# A nanobody against sulfide dehydrogenase

The nanobody covers a patch of loops and adjoining helix on a sulfide dehydrogenase from Gammaproteobacteria, where aliphatic side chains and exposed backbone lie among polar and charged groups. All structures and binding effects described here are computed, and none is measured.

Target sequence: MRMIFTLAACAGLMSGPILADELFNQGKDVFQQLAQPSCSICHTLNDAGSSGEIGPKLDDLKPTAEQVANAVTGGVGIMPAFEETLSAEQIKAVAHYVSTASRQ

Starting nanobody: EVQLVESGGGLVQAGGSLRLSCAASGFGFRIYLTDWYRQAPGKQRVVVASITSDGGTSYSNSVKGRFTISRDNAKNTVYLQMNSLKPEDTAVYYCAAQVEGSSGKFRGYWGQGTQVTVSS

Co-folded model of the target and the binder:
Amino acid sequence: MRMIFTLAACAGLMSGPILADELFNQGKDVFQQLAQPSCSICHTLNDAGSSGEIGPKLDDLKPTAEQVANAVTGGVGIMPAFEETLSAEQIKAVAHYVSTASRQ
Amino acid sequence: EVQLVESGGGLVQAGGSLRLSCAASGFGFRIYLTDWYRQAPGKQRVVVASITSDGGTSYSNSVKGRFTISRDNAKNTVYLQMNSLKPEDTAVYYCAAQVEGSSGKFRGYWGQGTQVTVSS
């Protein structure tokens, strides 16, 4: 008498949902609306619904929060510096958002 | 002070390969992000590839699968290996890097550009 244990390996979604946090939501607002020019014009980031191709695709690049903050602060290439138009809190928020959302 | 110098451009037939280099020189600096841009005649400058200090990469759709960006930290040099070149790849190629100086301040730098011409 053969007992067959079917272990259904549920391949759970390995990309955990981003838990609601205030910094993430603030950073998304900076990305989509508050930064001038808008980050969405130049960058692809799927969570933000942006598909800009002038700058790097952020879903591929997967920058760390530190890398985002440094680039936003000082600029690089054709990306302008934002340190005079975004607050330090806004830069921290968008850095957290991009680093998190690009890894979804 | 940091200077970026591109090299490796030239004339090549379609289907050929070139390797571009972006060498950074100076004292007391670290490179954080490096981009390769290109500007074709009469067009705006656009990114083709990017690399982060920890090795993350991104490519434009027009070059993905044909171009490879890489870095050699010991030489402070970023490379763009360009394979299967097409006439539409003809452009001036520029590197741009964000650099942390010894004071901890970040600055963006451009190279002078190197011409790539792909003949059909």

Numbering runs sequentially along each chain and follows no antibody scheme. Every mutation is made in the binder's running best, initially the starting nanobody.

## The CDRs, from target Leu61 to Val76

Q: Is the Gly56Glu mutant predicted to be a stronger or weaker binder than the running best?

A: Much weaker. Gly56 in CDR2 grazes target Leu61, and with glutamate no reliable binding mode emerges. Repulsion from nearby target Asp60 is a possible cause.

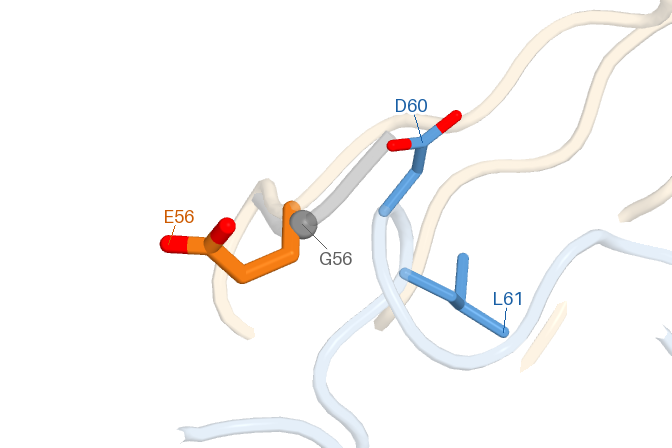
Gly56Glu laid onto the earlier pose, with the old residue gray, the new one orange, and target Asp60 and Leu61 blue. Dashes in these pictures mark polar contacts in a single prediction; the text goes by what most predictions agree on, which may be fewer bonds.

Q: What is expected to happen to binding with Tyr32Arg?

A: Predicted binding falls sharply. Tyr32 in CDR1 hydrogen-bonds to target Glu66, whereas the mutant cannot be placed with confidence. Arginine's complementary charge apparently cannot stand in for the tyrosine ring.

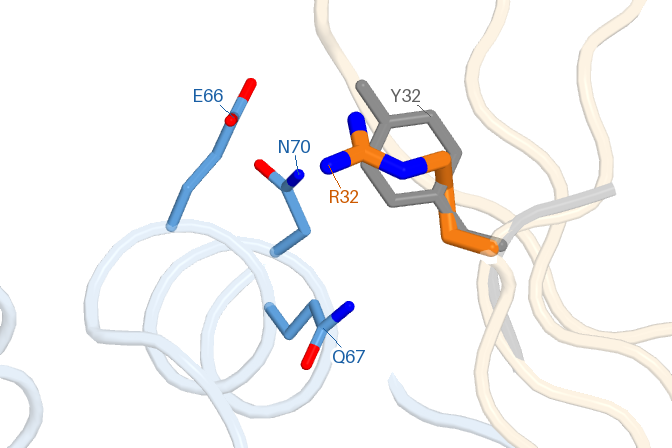
Tyr32Arg overlaid on the earlier pose, near target Glu66, Gln67 and Asn70.

Q: Can Gln98Thr be regarded as beneficial for modelled binding?

A: No, it is highly detrimental. Gln98 in CDR3 hydrogen-bonds to the backbone of target Asn70 and Gly75 and rests against Asn70 and Val76. Threonine, perhaps too short, keeps only the Gly75 bond. Binder Gly108 gains a backbone bond to target Gly74, while Tyr32 loses its bond to target Glu66.

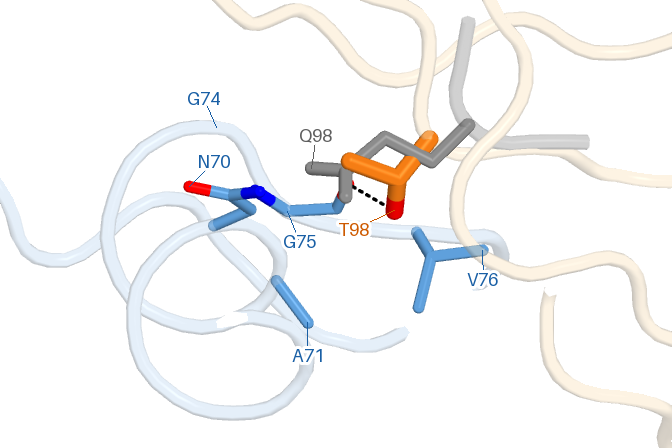
Gln98Thr with target Asn70, Gly75 and Val76.

Q: Is Gln98Asp predicted to improve on the running best?

A: No, it is roughly equal, and glutamine stays. Aspartate bonds to the backbone of target Ala71 instead of Asn70 and Gly75 and still leans on Val76, seemingly an even trade.

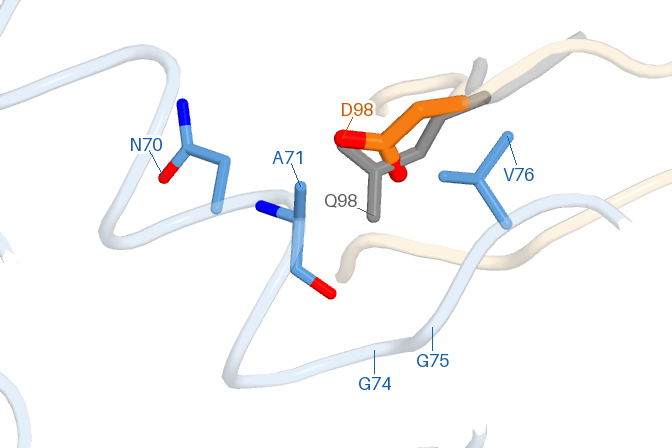
Gln98Asp with target Ala71, Gly75 and Val76.

Q: How does Gly56Asn alter the computed interaction?

A: It enhances it, and this mutant becomes the running best. Where glycine merely brushes target Leu61, asparagine hydrogen-bonds to the backbone of Leu61 and Lys62. A neutral amide can both donate and accept such bonds, which seems to outweigh losing the bond from binder Tyr32 to target Glu66.

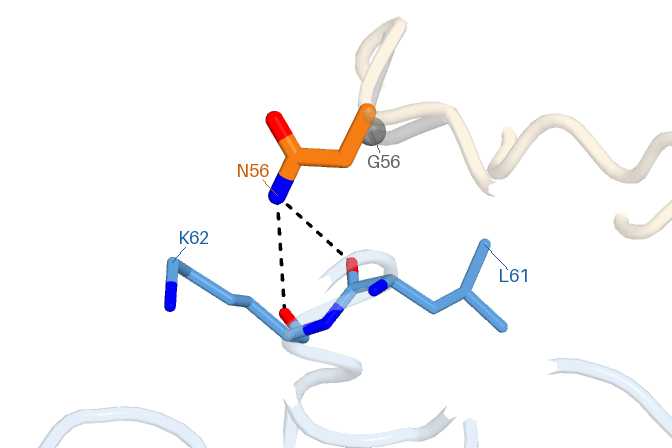
Gly56Asn with target Leu61 and Lys62.

Q: Is the Phe106Val mutant expected to bind worse?

A: Yes, far worse. Phe106 in CDR3 lies against target Asn70, and valine leaves this design without a dependable pose. That contact alone does not explain so large a drop.

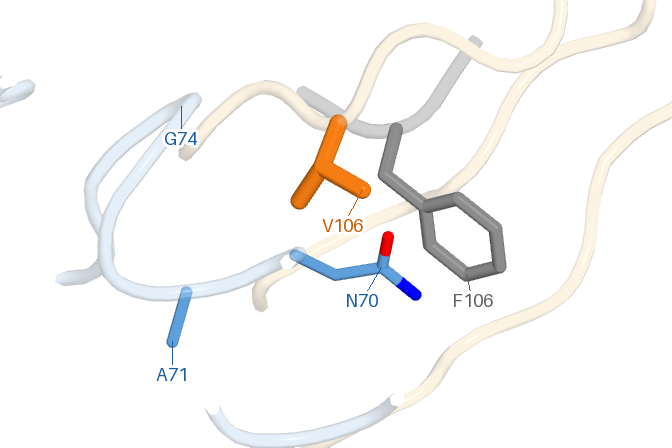
Phe106Val overlaid on the earlier pose, near target Asn70, Ala71 and Gly74.

## CDR2 against target Pro56, Leu61 and Gln67

Q: Does Ser50Phe give a stronger or weaker predicted binder?

A: Much weaker. Ser50 sits against target Pro56, and with phenylalanine the complex becomes uncertain. There is probably no room for a ring.

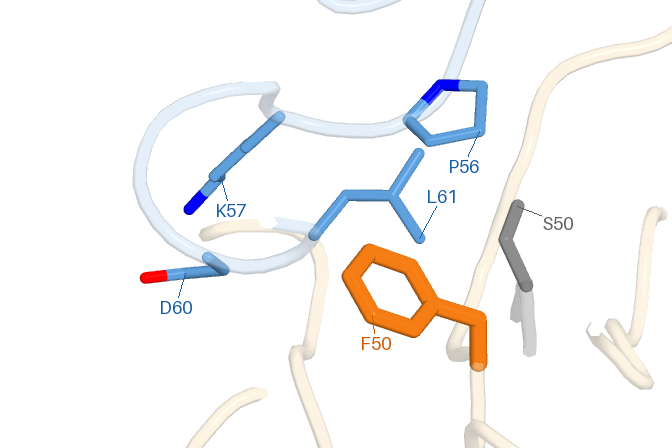
Ser50Phe with target Pro56, Lys57 and Leu61.

Q: If Ser50Tyr is introduced, what happens to modelled binding?

A: It decreases steeply. Serine's fit against target Pro56 again gives way to an unreliable pose. Tyrosine offers a hydroxyl as serine does, so bulk is the likelier problem.

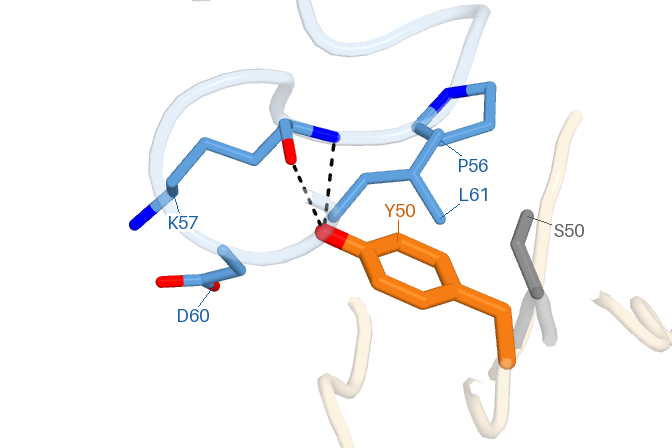
Ser50Tyr with target Pro56, Lys57 and Leu61.

Q: Does Thr52Ser benefit predicted engagement of the target?

A: No, it is very harmful. Thr52 nestles against target Leu61 and Gln67, which serine hardly reaches, and binder Asn56 loses its bond to the target Lys62 backbone. Threonine's methyl group probably fills space and steadies the loop.

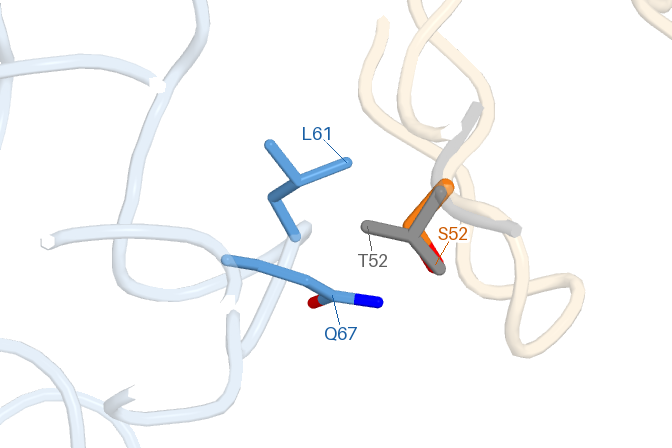
Thr52Ser with target Leu61 and Gln67.

Q: Is the Thr57Phe mutant a predicted improvement?

A: No, a step backward. Both threonine and phenylalanine only skim target Asp60 and Leu61, so the contacts leave the loss unexplained.

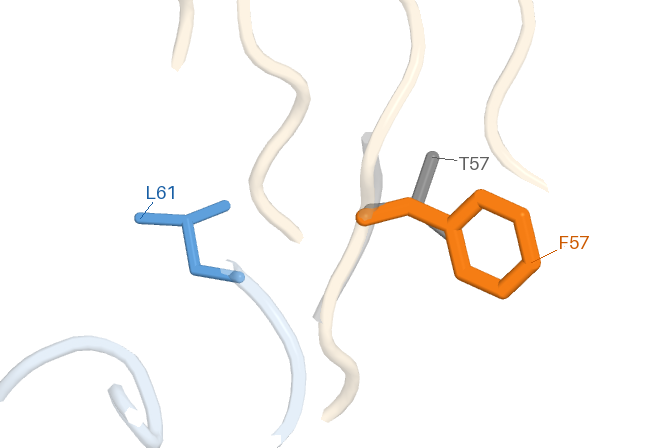
Thr57Phe beside target Leu61.

## Around target Asn70 and Lys57

Q: How does Phe106His change the modelled interaction?

A: It diminishes it. Histidine keeps the packing against target Asn70 and adds a hydrogen bond to it. Binder Tyr32 regains its bond to target Glu66, but the binder's Tyr59 backbone loses its bond to target Lys57. Added hydrogen bonds do not guarantee a gain.

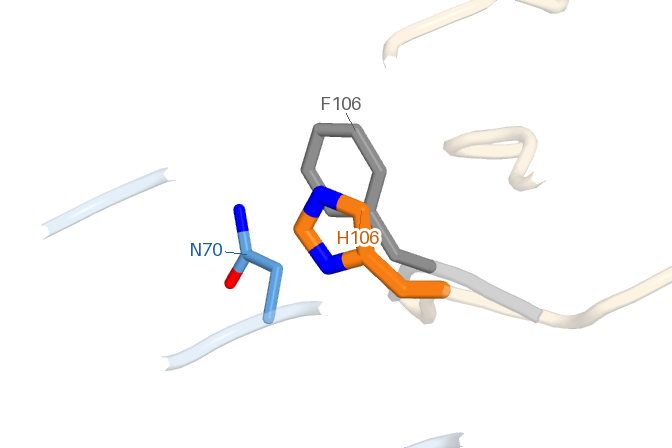
Phe106His beside target Asn70.

Q: Is Ser58Gly predicted to make binding worse?

A: Yes, worse. Ser58 in CDR2 bonds to the target Lys57 backbone and presses on Leu61, whereas glycine retains just a faint touch on Leu61. Binder Tyr59 also lets go of target Lys57, although binder Val46 now meets target Ile54. The missing hydroxyl plausibly matters.

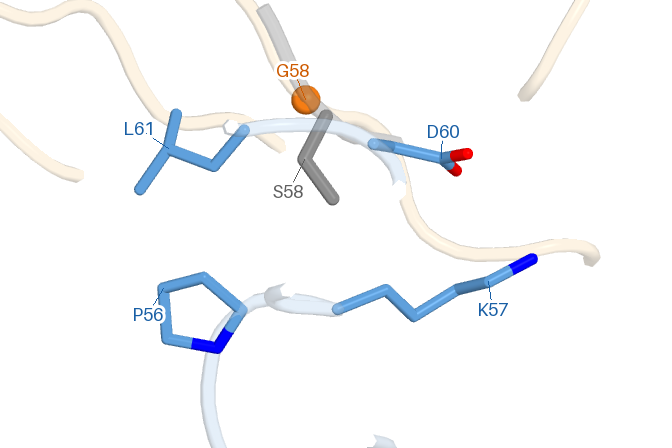
Ser58Gly with target Lys57, Asp60 and Leu61.

Q: Is the Thr57Val mutant computed to bind more strongly or more weakly?

A: More weakly. Contact with target Asp60 and Leu61 stays marginal. Valine has threonine's shape without its hydroxyl, so this result and the phenylalanine one suggest a preference for polarity here.

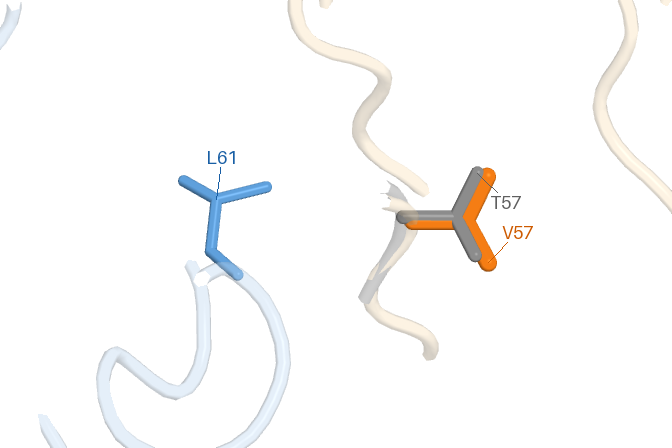
Thr57Val beside target Leu61.

## The target loops carrying Val76 and Pro56, and the helix between

Q: What happens to predicted binding with Gln98Asn?

A: It increases, and the mutation joins Gly56Asn in the running best. In the preceding model, Gln98 bonds to the target Gly75 backbone and rests on Val76. Asparagine keeps these contacts, bonds to the target Asn70 backbone and fits against Asn70 and Ala71. Binder Gly108 gains a backbone bond to target Gly74, while Tyr59 loses its bond to target Lys57. The shorter amide may let CDR3 settle closer.

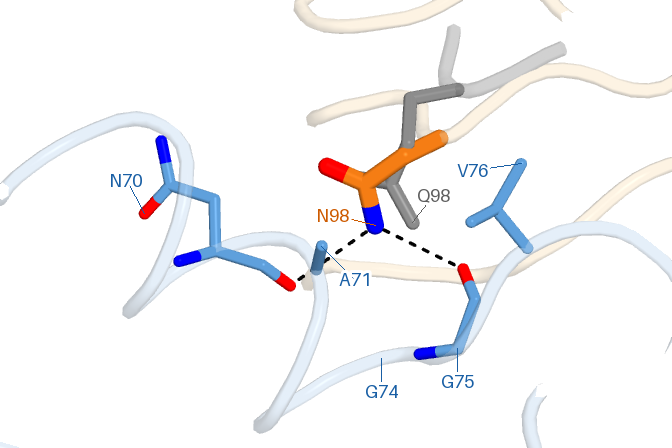
Gln98Asn with target Asn70, Ala71, Gly74, Gly75 and Val76.

Q: Can Asn98Lys be considered beneficial for computed binding?

A: No, it is severely detrimental. Asparagine's network across target Asn70, Ala71, Gly75 and Val76 gives way to no convincing arrangement. Lysine is probably too long for this niche, and its charge may be costly to bury.

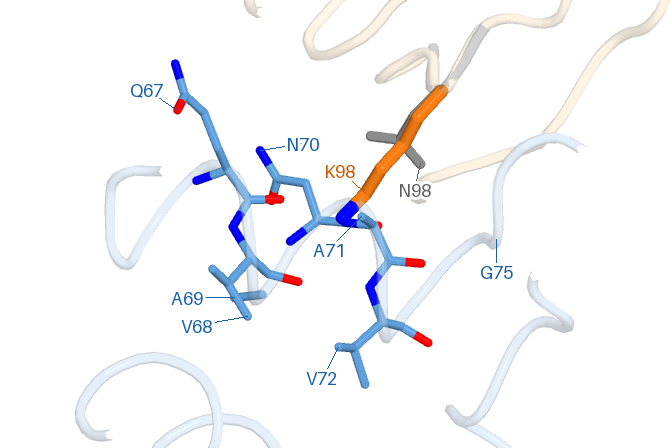
Asn98Lys overlaid on the earlier pose, near target Asn70, Ala71 and Gly75.

Q: Is Asp35Val predicted to be an advance on the running best?

A: No, a large step backward. Asp35 in CDR1 has only glancing contact with target Pro56 and Val76, yet the valine mutant has no trustworthy pose. Such light contacts do not account for the result.

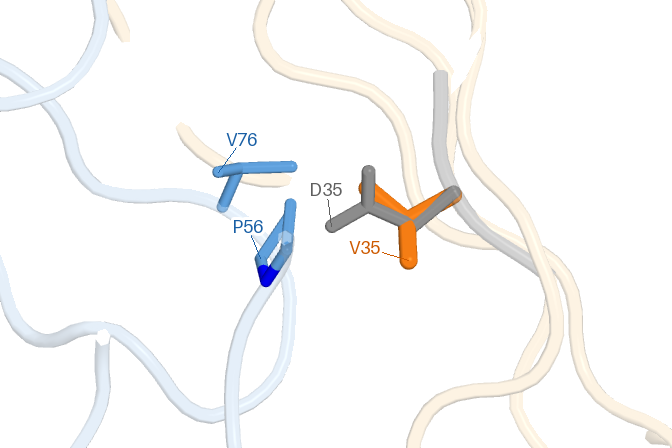
Asp35Val overlaid on the earlier pose, near target Pro56 and Val76.

Q: How does Ser58Lys affect the predicted interaction?

A: It greatly diminishes it. Serine bonds to the target Lys57 backbone and tucks against Asp60 and Leu61, while the lysine mutant cannot be positioned reliably. Crowding or repulsion from target Lys57 could be responsible.

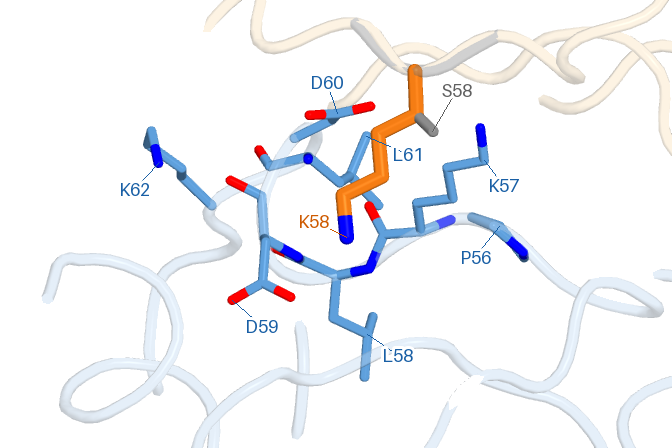
Ser58Lys overlaid on the earlier pose, near target Lys57, Asp60 and Leu61.

Q: Made in the present running best, is Phe106Val expected to bind worse?

A: No, better, and the mutation is kept. Valine rests on target Asn70 as phenylalanine does. Binder Arg30 gains a salt bridge to target Glu66, and binder Leu33 comes away from target Val76. This mutant differs from the earlier Phe106Val mutant only by Gln98Asn, so valine's predicted effect depends on position 98, perhaps through the seating of CDR3.

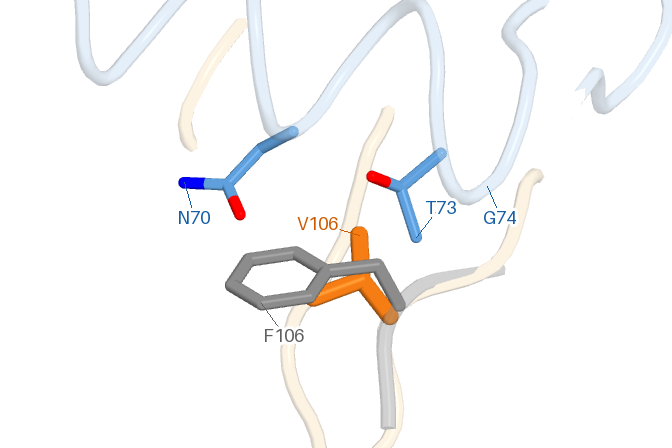
Phe106Val with target Asn70, Thr73 and Gly74.

## The whole interface

The best design carries Gly56Asn, Gln98Asn and Phe106Val, and is predicted to bind far better than the starting nanobody.

Final sequence: EVQLVESGGGLVQAGGSLRLSCAASGFGFRIYLTDWYRQAPGKQRVVVASITSDGNTSYSNSVKGRFTISRDNAKNTVYLQMNSLKPEDTAVYYCAANVEGSSGKVRGYWGQGTQVTVSS

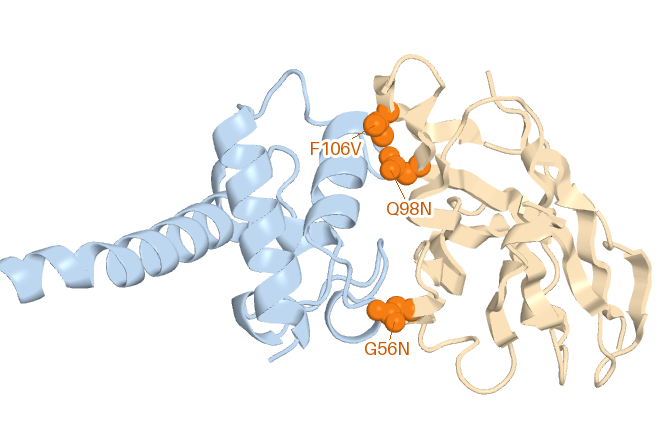
The final complex, with the target pale blue, the binder pale orange, and the side chains changed from the start as orange spheres.

The predictions favor short, neutral polar side chains that reach the target's backbone: Asn56 for target Leu61 and Lys62, Asn98 for target Asn70 and Gly75, and Ser58 for target Lys57. They also favor close fits, with a small Ser50 on target Pro56 and a branched Thr52 against target Leu61 and Gln67. Beside target Asn70, valine is preferred at binder position 106 when 98 is asparagine, and phenylalanine when it is glutamine.

Binder Tyr32, which finally lies against target Glu66 and Asn70, is best retained, as are Asp35 and Thr57. Other modelled contacts remain untested by mutation. Framework Tyr37 and Trp110 cover target Gly77 and Ile78, binder Ser53 and Asp54 bond to target Gln67, and binder Arg30 and Lys105 pair with target Glu66 and Glu83.

On the binder, the predictions argue against rings at 50, glutamate at 56, lysine at 58 or 98, threonine at 98, hydrophobic replacements at 57, and trimming the side chains at 52 or 58.